The nanobody in this design run covered a helical face near the C-terminus of its target, an acyl carrier protein from an unclassified Nocardia. On that surface, glutamates lay among small hydrophobic side chains. All structures and binding outcomes described here came from computer models, and none was measured.

Target sequence: MTTSFDIDTLREILLECAGELEGIEQIDNIADTEFDDLGYDSIALLETAARVEQRFGIKISDDAFDELTTPRAFVEYVVAELVPAEELLSGTVSA

Starting nanobody, numbered sequentially rather than by an antibody scheme: EVQLVESGGGVVQPGGSLRLSCVASRIDGGPEVMAWYRQTPGNQRDWLATIAGDWHKKYADSVKGRFTVSRDNAKNTVYLQMNSLRPEDTALYYCRDLLLDYWGQGTLVTVSS

Predicted structure:
Amino acid sequence: MTTSFDIDTLREILLECAGELEGIEQIDNIADTEFDDLGYDSIALLETAARVEQRFGIKISDDAFDELTTPRAFVEYVVAELVPAEELLSGTVSA
Amino acid sequence: EVQLVESGGGVVQPGGSLRLSCVASRIDGGPEVMAWYRQTPGNQRDWLATIAGDWHKKYADSVKGRFTVSRDNAKNTVYLQMNSLRPEDTALYYCRDLLLDYWGQGTLVTVSS
Repeated sequence: MTTSFDIDTLREILLECAGELEGIEQIDNIADTEFDDLGYDSIALLETAARVEQRFGIKISDDAFDELTTPRAFVEYVVAELVPAEELLSGTVSA
Repeated sequence: EVQLVESGGGVVQPGGSLRLSCVASRIDGGPEVMAWYRQTPGNQRDWLATIAGDWHKKYADSVKGRFTVSRDNAKNTVYLQMNSLRPEDTALYYCRDLLLDYWGQGTLVTVSS
């Protein structure tokens, strides 16, 4: 895998798309807190998903998007999708 | 550090079933994405299936409908259930942690009559 994606990567993209995060420092487990409870609306999440698709070359279907309710789910989905895309490029798994 | 240990490989007749296990030590409670691969001599490793958390599963077309990935969080174990095995499924099977980029050592599956 030549590109990594983690919670910090997602936070950076959310900041780019939605701006300042208020109250997030009061949340102990951001990864398992629903985006609605973190303060992100569906428009911000759609923009974030589009930015991730663009930057990492993956597809996030409407059905998948409905399941991406927490940062954990988002990261898990993106990482899972990156591996098949790398195999189509045929060279990243031969290590 | 994460250590991945596969087990469950063996010799089985065509049409048979095996369940492979991959025991992992999780470093923390963060996201977890595990995958199964296989490799035959002279070829690169082929991706077979991915399980992300306990909710998102993906399969290669070559095994869809025959292989099922699952997990048991209480045992920190991911499984690959392989049904309707064929001789071409003979390979060394690996699990991989896609976030940490760790590989297990592999477990051999032989399908022959």

At the start, the binder's CDR1 lay near target Arg72 and Glu76, CDR2 reached Tyr77 and Glu81, and CDR3 rested on Val79 and Val83. Each variant was built from the best design so far and compared with it. Below, substituted residues always belong to the binder, and the residues they touched belong to the target.

The first variant combined Arg26 to Ser, Gly30 to Pro and Ala52 to Gly. Arg26 had no lasting contact, the Gly30 backbone hydrogen-bonded to target Arg72, and Ala52 lay against Glu76. The variant underperformed in silico and could not be placed reliably on the target. Proline may have distorted CDR1, or glycine may have removed useful packing, but the effects could not be separated.

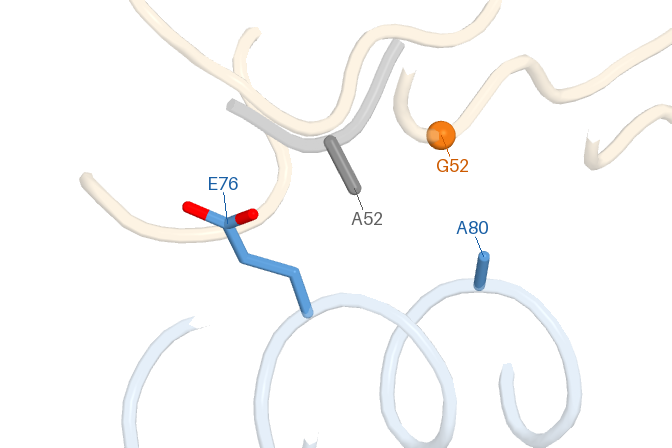
Ala52 to Gly, with the old side chain in gray, the new residue in orange and target Glu76 and Ala80 in blue. Throughout, dashed lines are the polar contacts of just the one model drawn; the text goes by what most predictions agree on, which may be fewer bonds.

Gly53 to Arg changed a CDR2 residue that only grazed target Glu76. The result was expected to be a far weaker binder, and its binding position was uncertain. Although arginine can pair with glutamate, this turn probably lacked room for it or depended on glycine's backbone freedom.

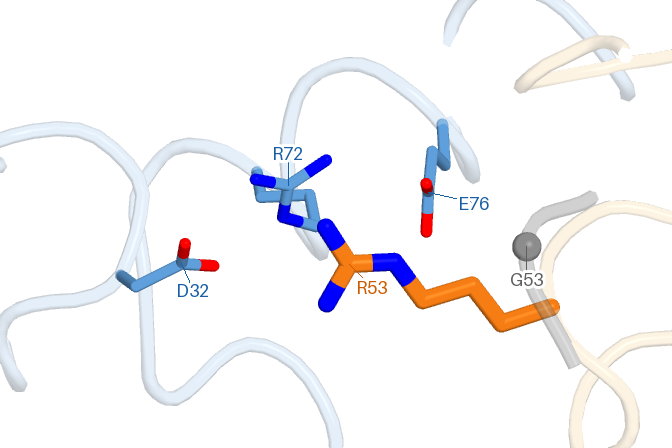
Gly53 to Arg, overlaid on the earlier pose, with target Asp32, Arg72 and Glu76.

Glu32 to Asp shortened a CDR1 residue whose backbone hydrogen-bonded to target Glu76. The modelled interface was about as good as before, and the substitution was not kept. Asp32 made the same bond, which suggested that side-chain length mattered little to this main-chain contact.

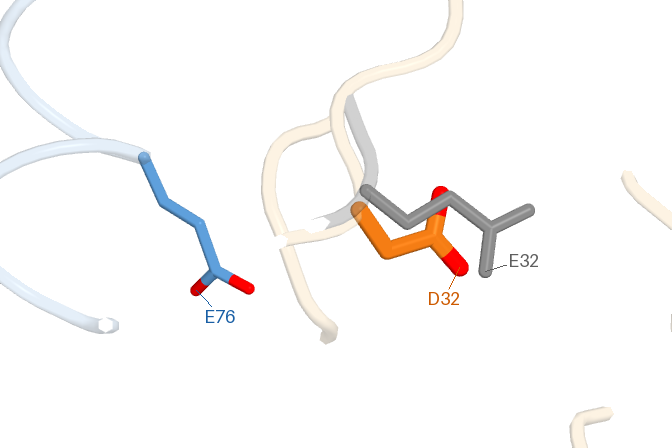
Glu32 to Asp beside target Glu76.

Next came Pro31 to Ala, Glu32 to Ile and Gly53 to Ser. Pro31 had nestled against target Ile7, Arg72, Val75 and Glu76, while the other two met only Glu76. The modelled interface deteriorated, leaving no dependable picture of the contacts. Loss of the proline ring's packing was one plausible cause, though either accompanying change could have contributed.

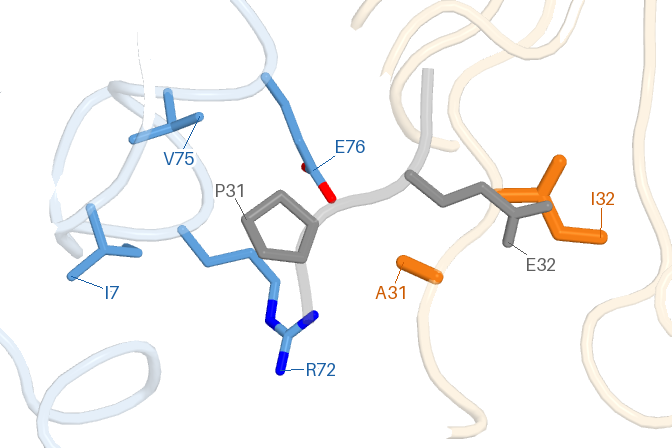
Pro31 to Ala and Glu32 to Ile, overlaid on the earlier pose, with target Ile7, Arg72, Val75 and Glu76.

Lys58 to Asp reversed the charge of a CDR2 residue that formed a salt bridge with target Glu81 and leaned on Pro84. This variant underperformed by a wide margin in silico. No trustworthy complex emerged, but the likely explanation was that an attraction to Glu81 had become a repulsion between two carboxylates.

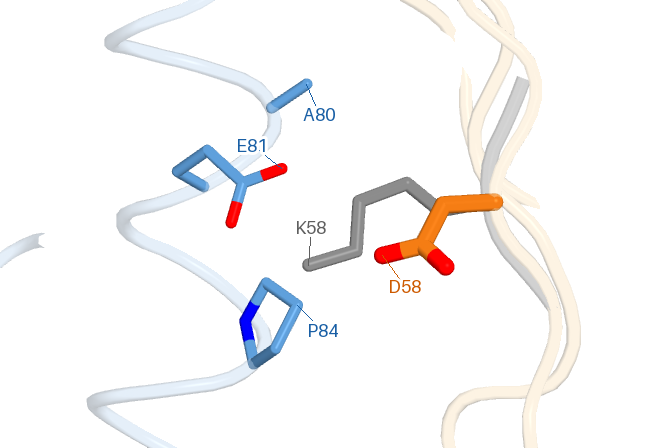
Lys58 to Asp, overlaid on the earlier pose, with target Ala80, Glu81 and Pro84.

In CDR3, Leu98 to Asp put a charge where leucine had rested on target Val79 and Val83. Computed performance stayed about level, and leucine was retained. Asp98 only brushed Val79, and the contacts did not explain why losing hydrophobic packing cost so little.

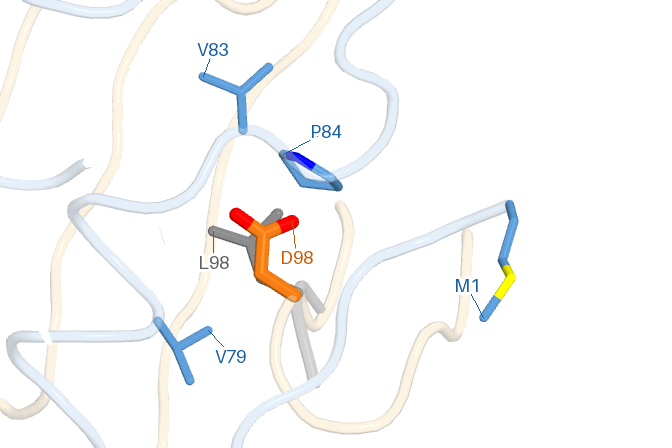
Leu98 to Asp with target Met1, Val79, Val83 and Pro84.

Another variant carried Ala52 to Asp, His56 to Leu and Arg96 to Leu. Ala52 had touched target Glu76, His56 had lain against Tyr77 and hydrogen-bonded to Glu81, and Arg96 in CDR3 had skimmed Met1. It was expected to be a much weaker binder, with no well-defined placement. Together the substitutions added an acid and removed a hydrogen-bond donor and a positive charge, any of which could have suited this acidic face poorly.

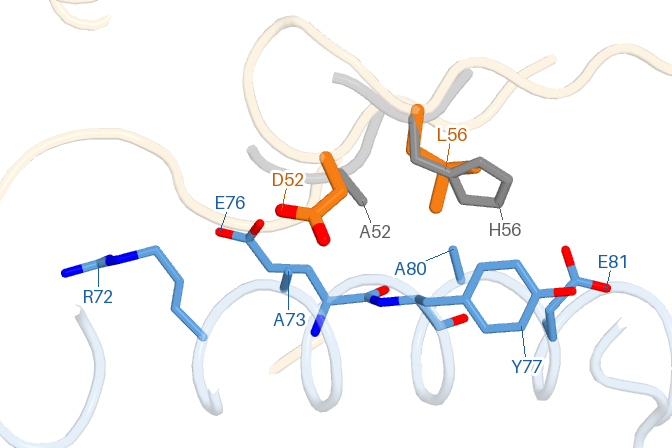
His56 to Leu and Ala52 to Asp, overlaid on the earlier pose, near target Glu76, Tyr77 and Glu81.

Arg26 to Ile, Ala52 to Leu and Gly53 to Phe were then tried together. Arg26 had no regular partner, whereas Ala52 and, more faintly, Gly53 touched target Glu76. In silico the combination underperformed, and its contacts could not be established. Two bulky side chains may have crowded the place where CDR2 approached the helix.

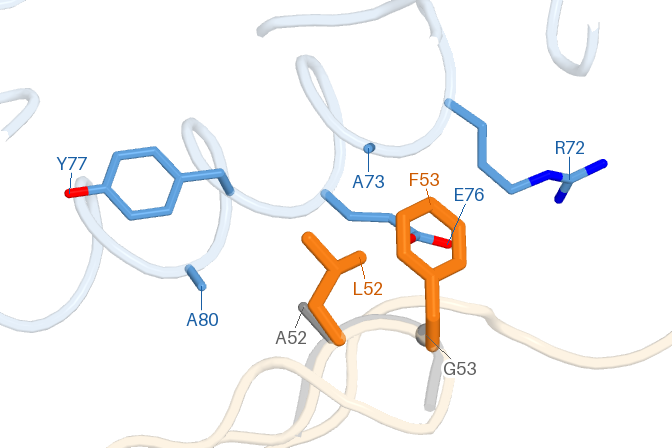
Ala52 to Leu and Gly53 to Phe, overlaid on the earlier pose, near target Ala73, Glu76 and Tyr77.

Lys58 to Arg exchanged one basic residue for another against target Glu81 and Pro84. Predicted binding was essentially unchanged, so lysine stayed. Arg58 preserved the salt bridge and added hydrogen bonds to the backbone of target Ala80 and Glu81, while binder Pro31 lost contact with Glu76. Set beside the aspartate result, this suggested that positive charge mattered more here than exact shape.

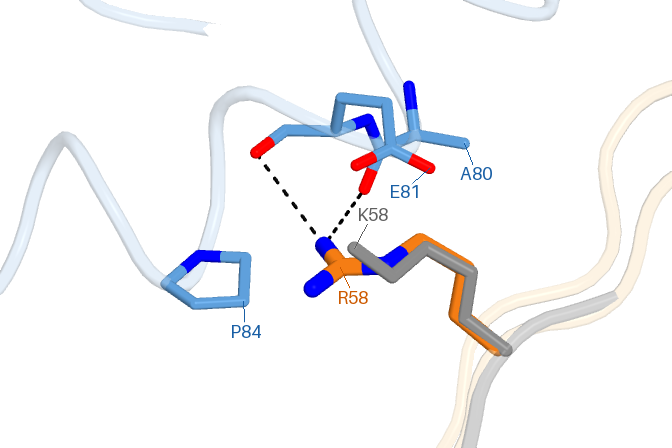
Lys58 to Arg with target Ala80, Glu81 and Pro84.

The next variant joined Glu32 to Met, Thr50 to Phe and Gly53 to Arg. Glu32 and Gly53 had bordered target Glu76, and Thr50 in CDR2 had sat against Ala80. The modelled interface deteriorated sharply, and no convincing arrangement was found. Arg53 alone had already caused a large loss and might have sufficed here, so little could be inferred about the other two.

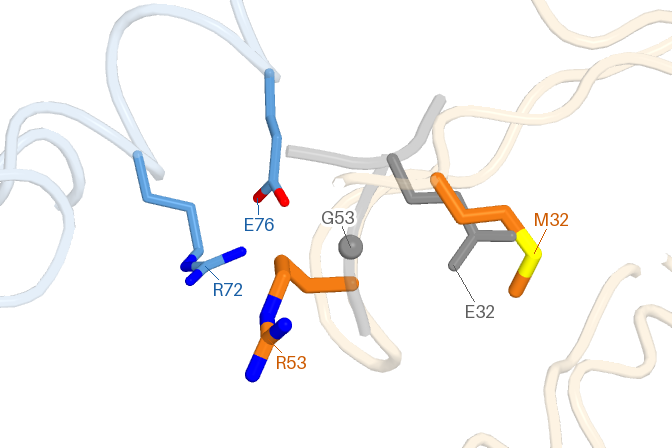
Gly53 to Arg and Glu32 to Met, overlaid on the earlier pose, with target Arg72 and Glu76.

Gly29 to Gln, Ala52 to His and Lys58 to Tyr altered residues that had provided, respectively, a backbone hydrogen bond to target Arg72, packing against Glu76 and the salt bridge to Glu81. A far weaker binder was expected, and its orientation remained unresolved. Losing the charge at position 58 and adding bulk at 52 were both plausible causes.

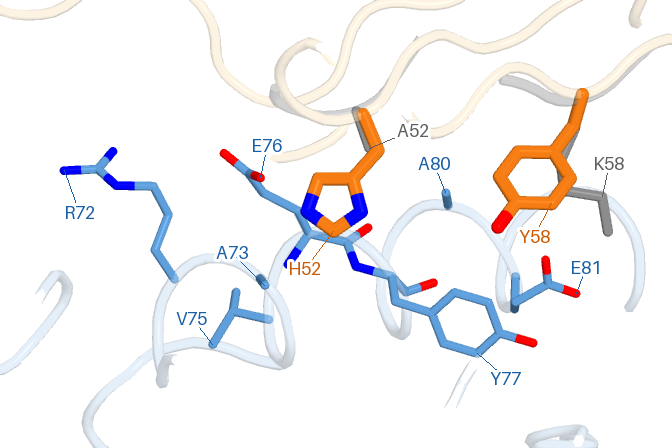
Ala52 to His and Lys58 to Tyr, overlaid on the earlier pose, near target Glu76, Tyr77, Ala80 and Glu81.

Gly30 to Tyr added a ring where the CDR1 backbone bonded to target Arg72. It performed on a par with the starting design in silico and was not adopted. Tyr30 kept that bond, although binder Gly29 lost its own. The ring found no partner, so it was probably just tolerated.

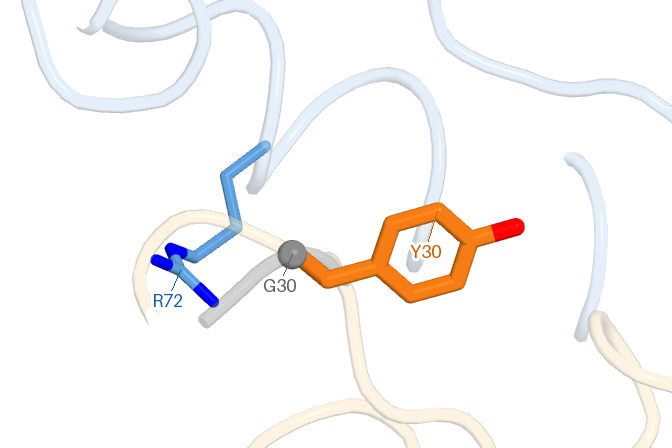
Gly30 to Tyr beside target Arg72.

Leu99 to Tyr enlarged a CDR3 residue that had rested on target Val79. This variant outperformed the starting design in silico and became the best design so far. Tyr99 lay against target Asp6 and Val75. Elsewhere, binder Tyr37 gained a hydrogen bond and Arg96 a salt bridge, both with target Glu87, and binder Leu98 reached Pro84. Binder Pro31 came away from Ile7 and Arg72, and binder Trp47 from Val83. The benefit may therefore have come from a shift in how the nanobody sat as much as from the ring itself.

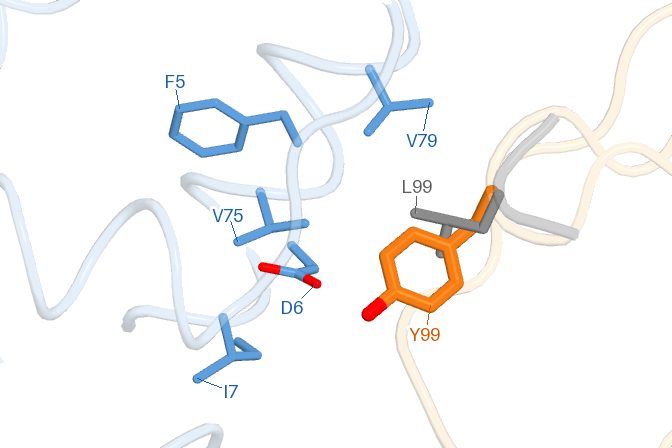
Leu99 to Tyr near target Asp6, Val75 and Val79.

With Tyr99 in place, Asp54 to Asn neutralized a CDR2 residue that had no consistent target contact. The modelled interface held steady, and the substitution was left behind. Asn54 found no partner either, suggesting that removing an acid outside the contact surface offered little.

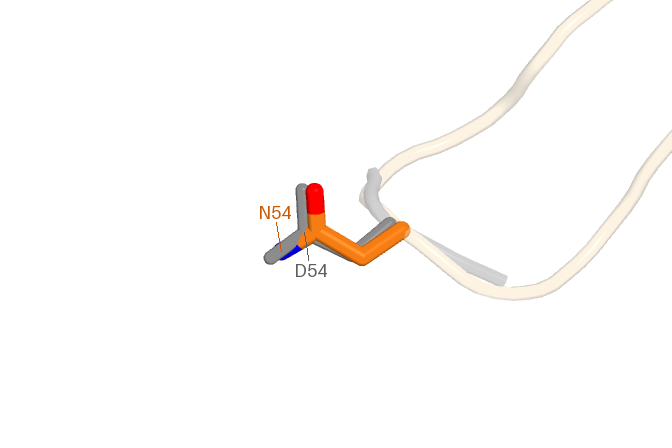
Asp54 to Asn, with no target residue near enough to be drawn.

Pro31 to Leu, Glu32 to Arg and Arg96 to Asn followed. Pro31 by then touched target Val75 and Glu76, the Glu32 backbone bonded to Glu76, and Arg96 paired with Glu87. The variant was expected to be a weaker binder than the best design so far. Leu31 and Arg32 preserved their predecessors' contacts, but target Glu87 lost its links to binder positions 96 and 37. Binder Leu98 and Tyr99 also lost some packing, while Trp47, Trp55 and Lys58 gained some. Release of Glu87 seemed the likeliest cause, although Asn96 was never tested alone.

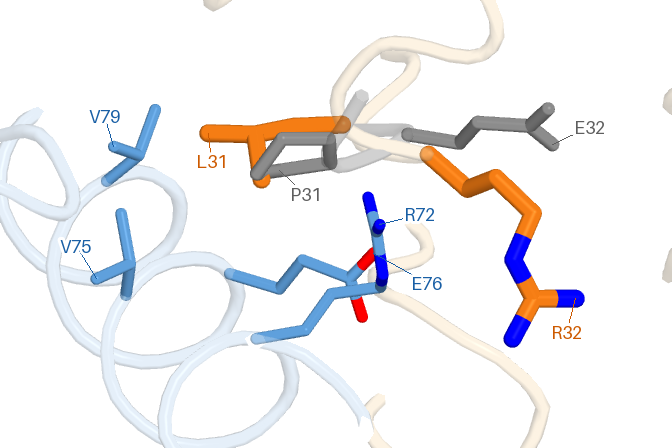
Pro31 to Leu and Glu32 to Arg with target Arg72, Val75, Glu76 and Val79.

Pro31 to Phe, Met34 to Leu and Tyr99 to Ala were made together. Pro31 had contacted target Val75 and Glu76, Met34 in CDR1 had no stable partner, and Tyr99 had covered Asp6 and Val75. The modelled interface improved, and all three were carried forward. Phe31 spanned target Ile7, Arg72, Val75 and Glu76, Leu34 stayed out of contact, and Ala99 only grazed Thr3 and Val79. In the binder's framework, Gln44 and Arg45 gained hydrogen bonds to target Ser94, and Asp46 settled against it. Phenylalanine may have filled the hydrophobic patch as tyrosine vacated its edge, but this variant alone could not assign the credit.

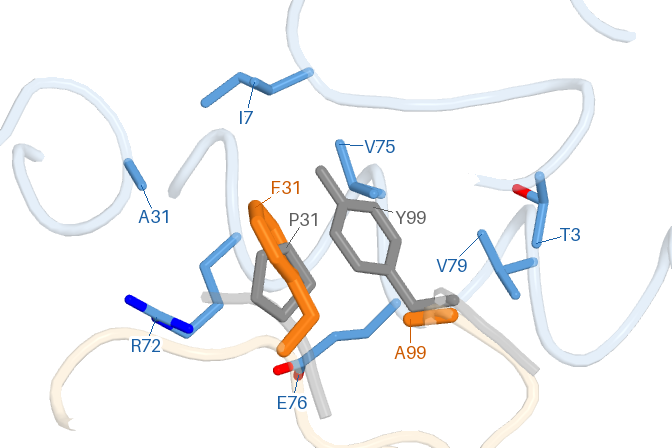
Pro31 to Phe and Tyr99 to Ala near target Thr3, Ile7, Arg72, Val75, Glu76 and Val79.

Ala99 to Tyr restored the ring where alanine had lightly touched target Thr3 and Val79. It underperformed in silico, so Ala99 remained. Tyr99 again met target Asp6 and Val75 and hydrogen-bonded to the Ile7 backbone. Binder Arg96 and Trp103 gained contacts with the target's tail, but binder Gln44 lost hydrogen bonds to Thr92 and Ser94, and binder Arg45 lost its bond to Ser94. Tyrosine had thus beaten leucine in the original background, yet trailed alanine alongside Phe31 and Leu34. Possibly two rings converging on target Ile7 and Val75 tilted the binder into a less favorable fit.

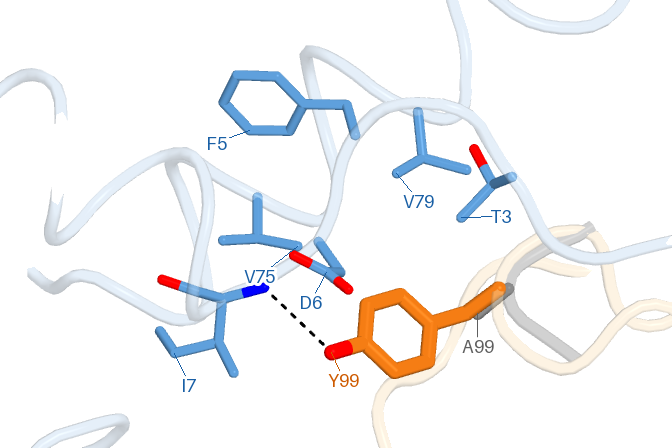
Ala99 to Tyr near target Thr3, Asp6, Ile7, Val75 and Val79.

The best design overall carried Pro31 to Phe, Met34 to Leu and Leu99 to Ala. It was expected to be a far stronger binder than the starting nanobody, and its interface was predicted with confidence.

Final sequence: EVQLVESGGGVVQPGGSLRLSCVASRIDGGFEVLAWYRQTPGNQRDWLATIAGDWHKKYADSVKGRFTVSRDNAKNTVYLQMNSLRPEDTALYYCRDLALDYWGQGTLVTVSS

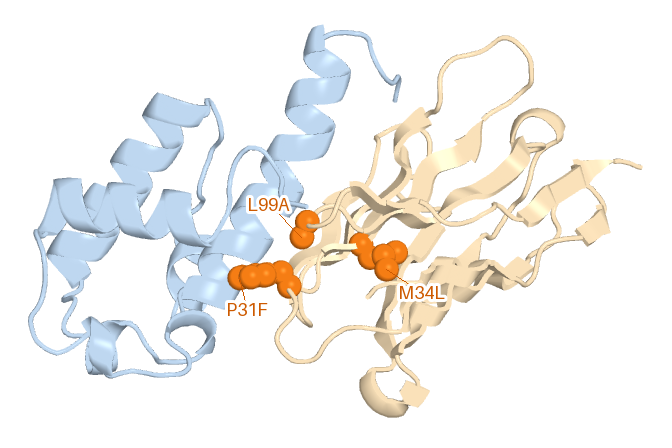
The whole final complex, with the target in pale blue, the binder in pale orange and side chains that differ from the start as orange spheres.

Overall, the predictions favored a binder that met the target's glutamates with well-placed positive charges and hydrogen-bond donors. That meant lysine or arginine at binder position 58, alongside His56, for target Glu81, and probably Arg96 with Tyr37 for target Glu87. In the best model, binder Phe31 covered the patch around target Ile7 and Val75, and binder Val33, Thr50, Trp55 and Leu98 supplied further packing. The CDR1 backbone held target Arg72 and Glu76, while the framework bonded to the tail around target Ser94. Single substitutions at binder positions 30, 32, 54 and 98 made little computed difference.

The predictions also favored keeping binder Gly53 and probably Ala52 small, although position 52 was only ever changed together with others. The preferred size at position 99 appeared to depend on its neighbors. The clearest things to avoid were an acid at 58, arginine at 53, and tyrosine at 99 once Phe31 and Leu34 were present.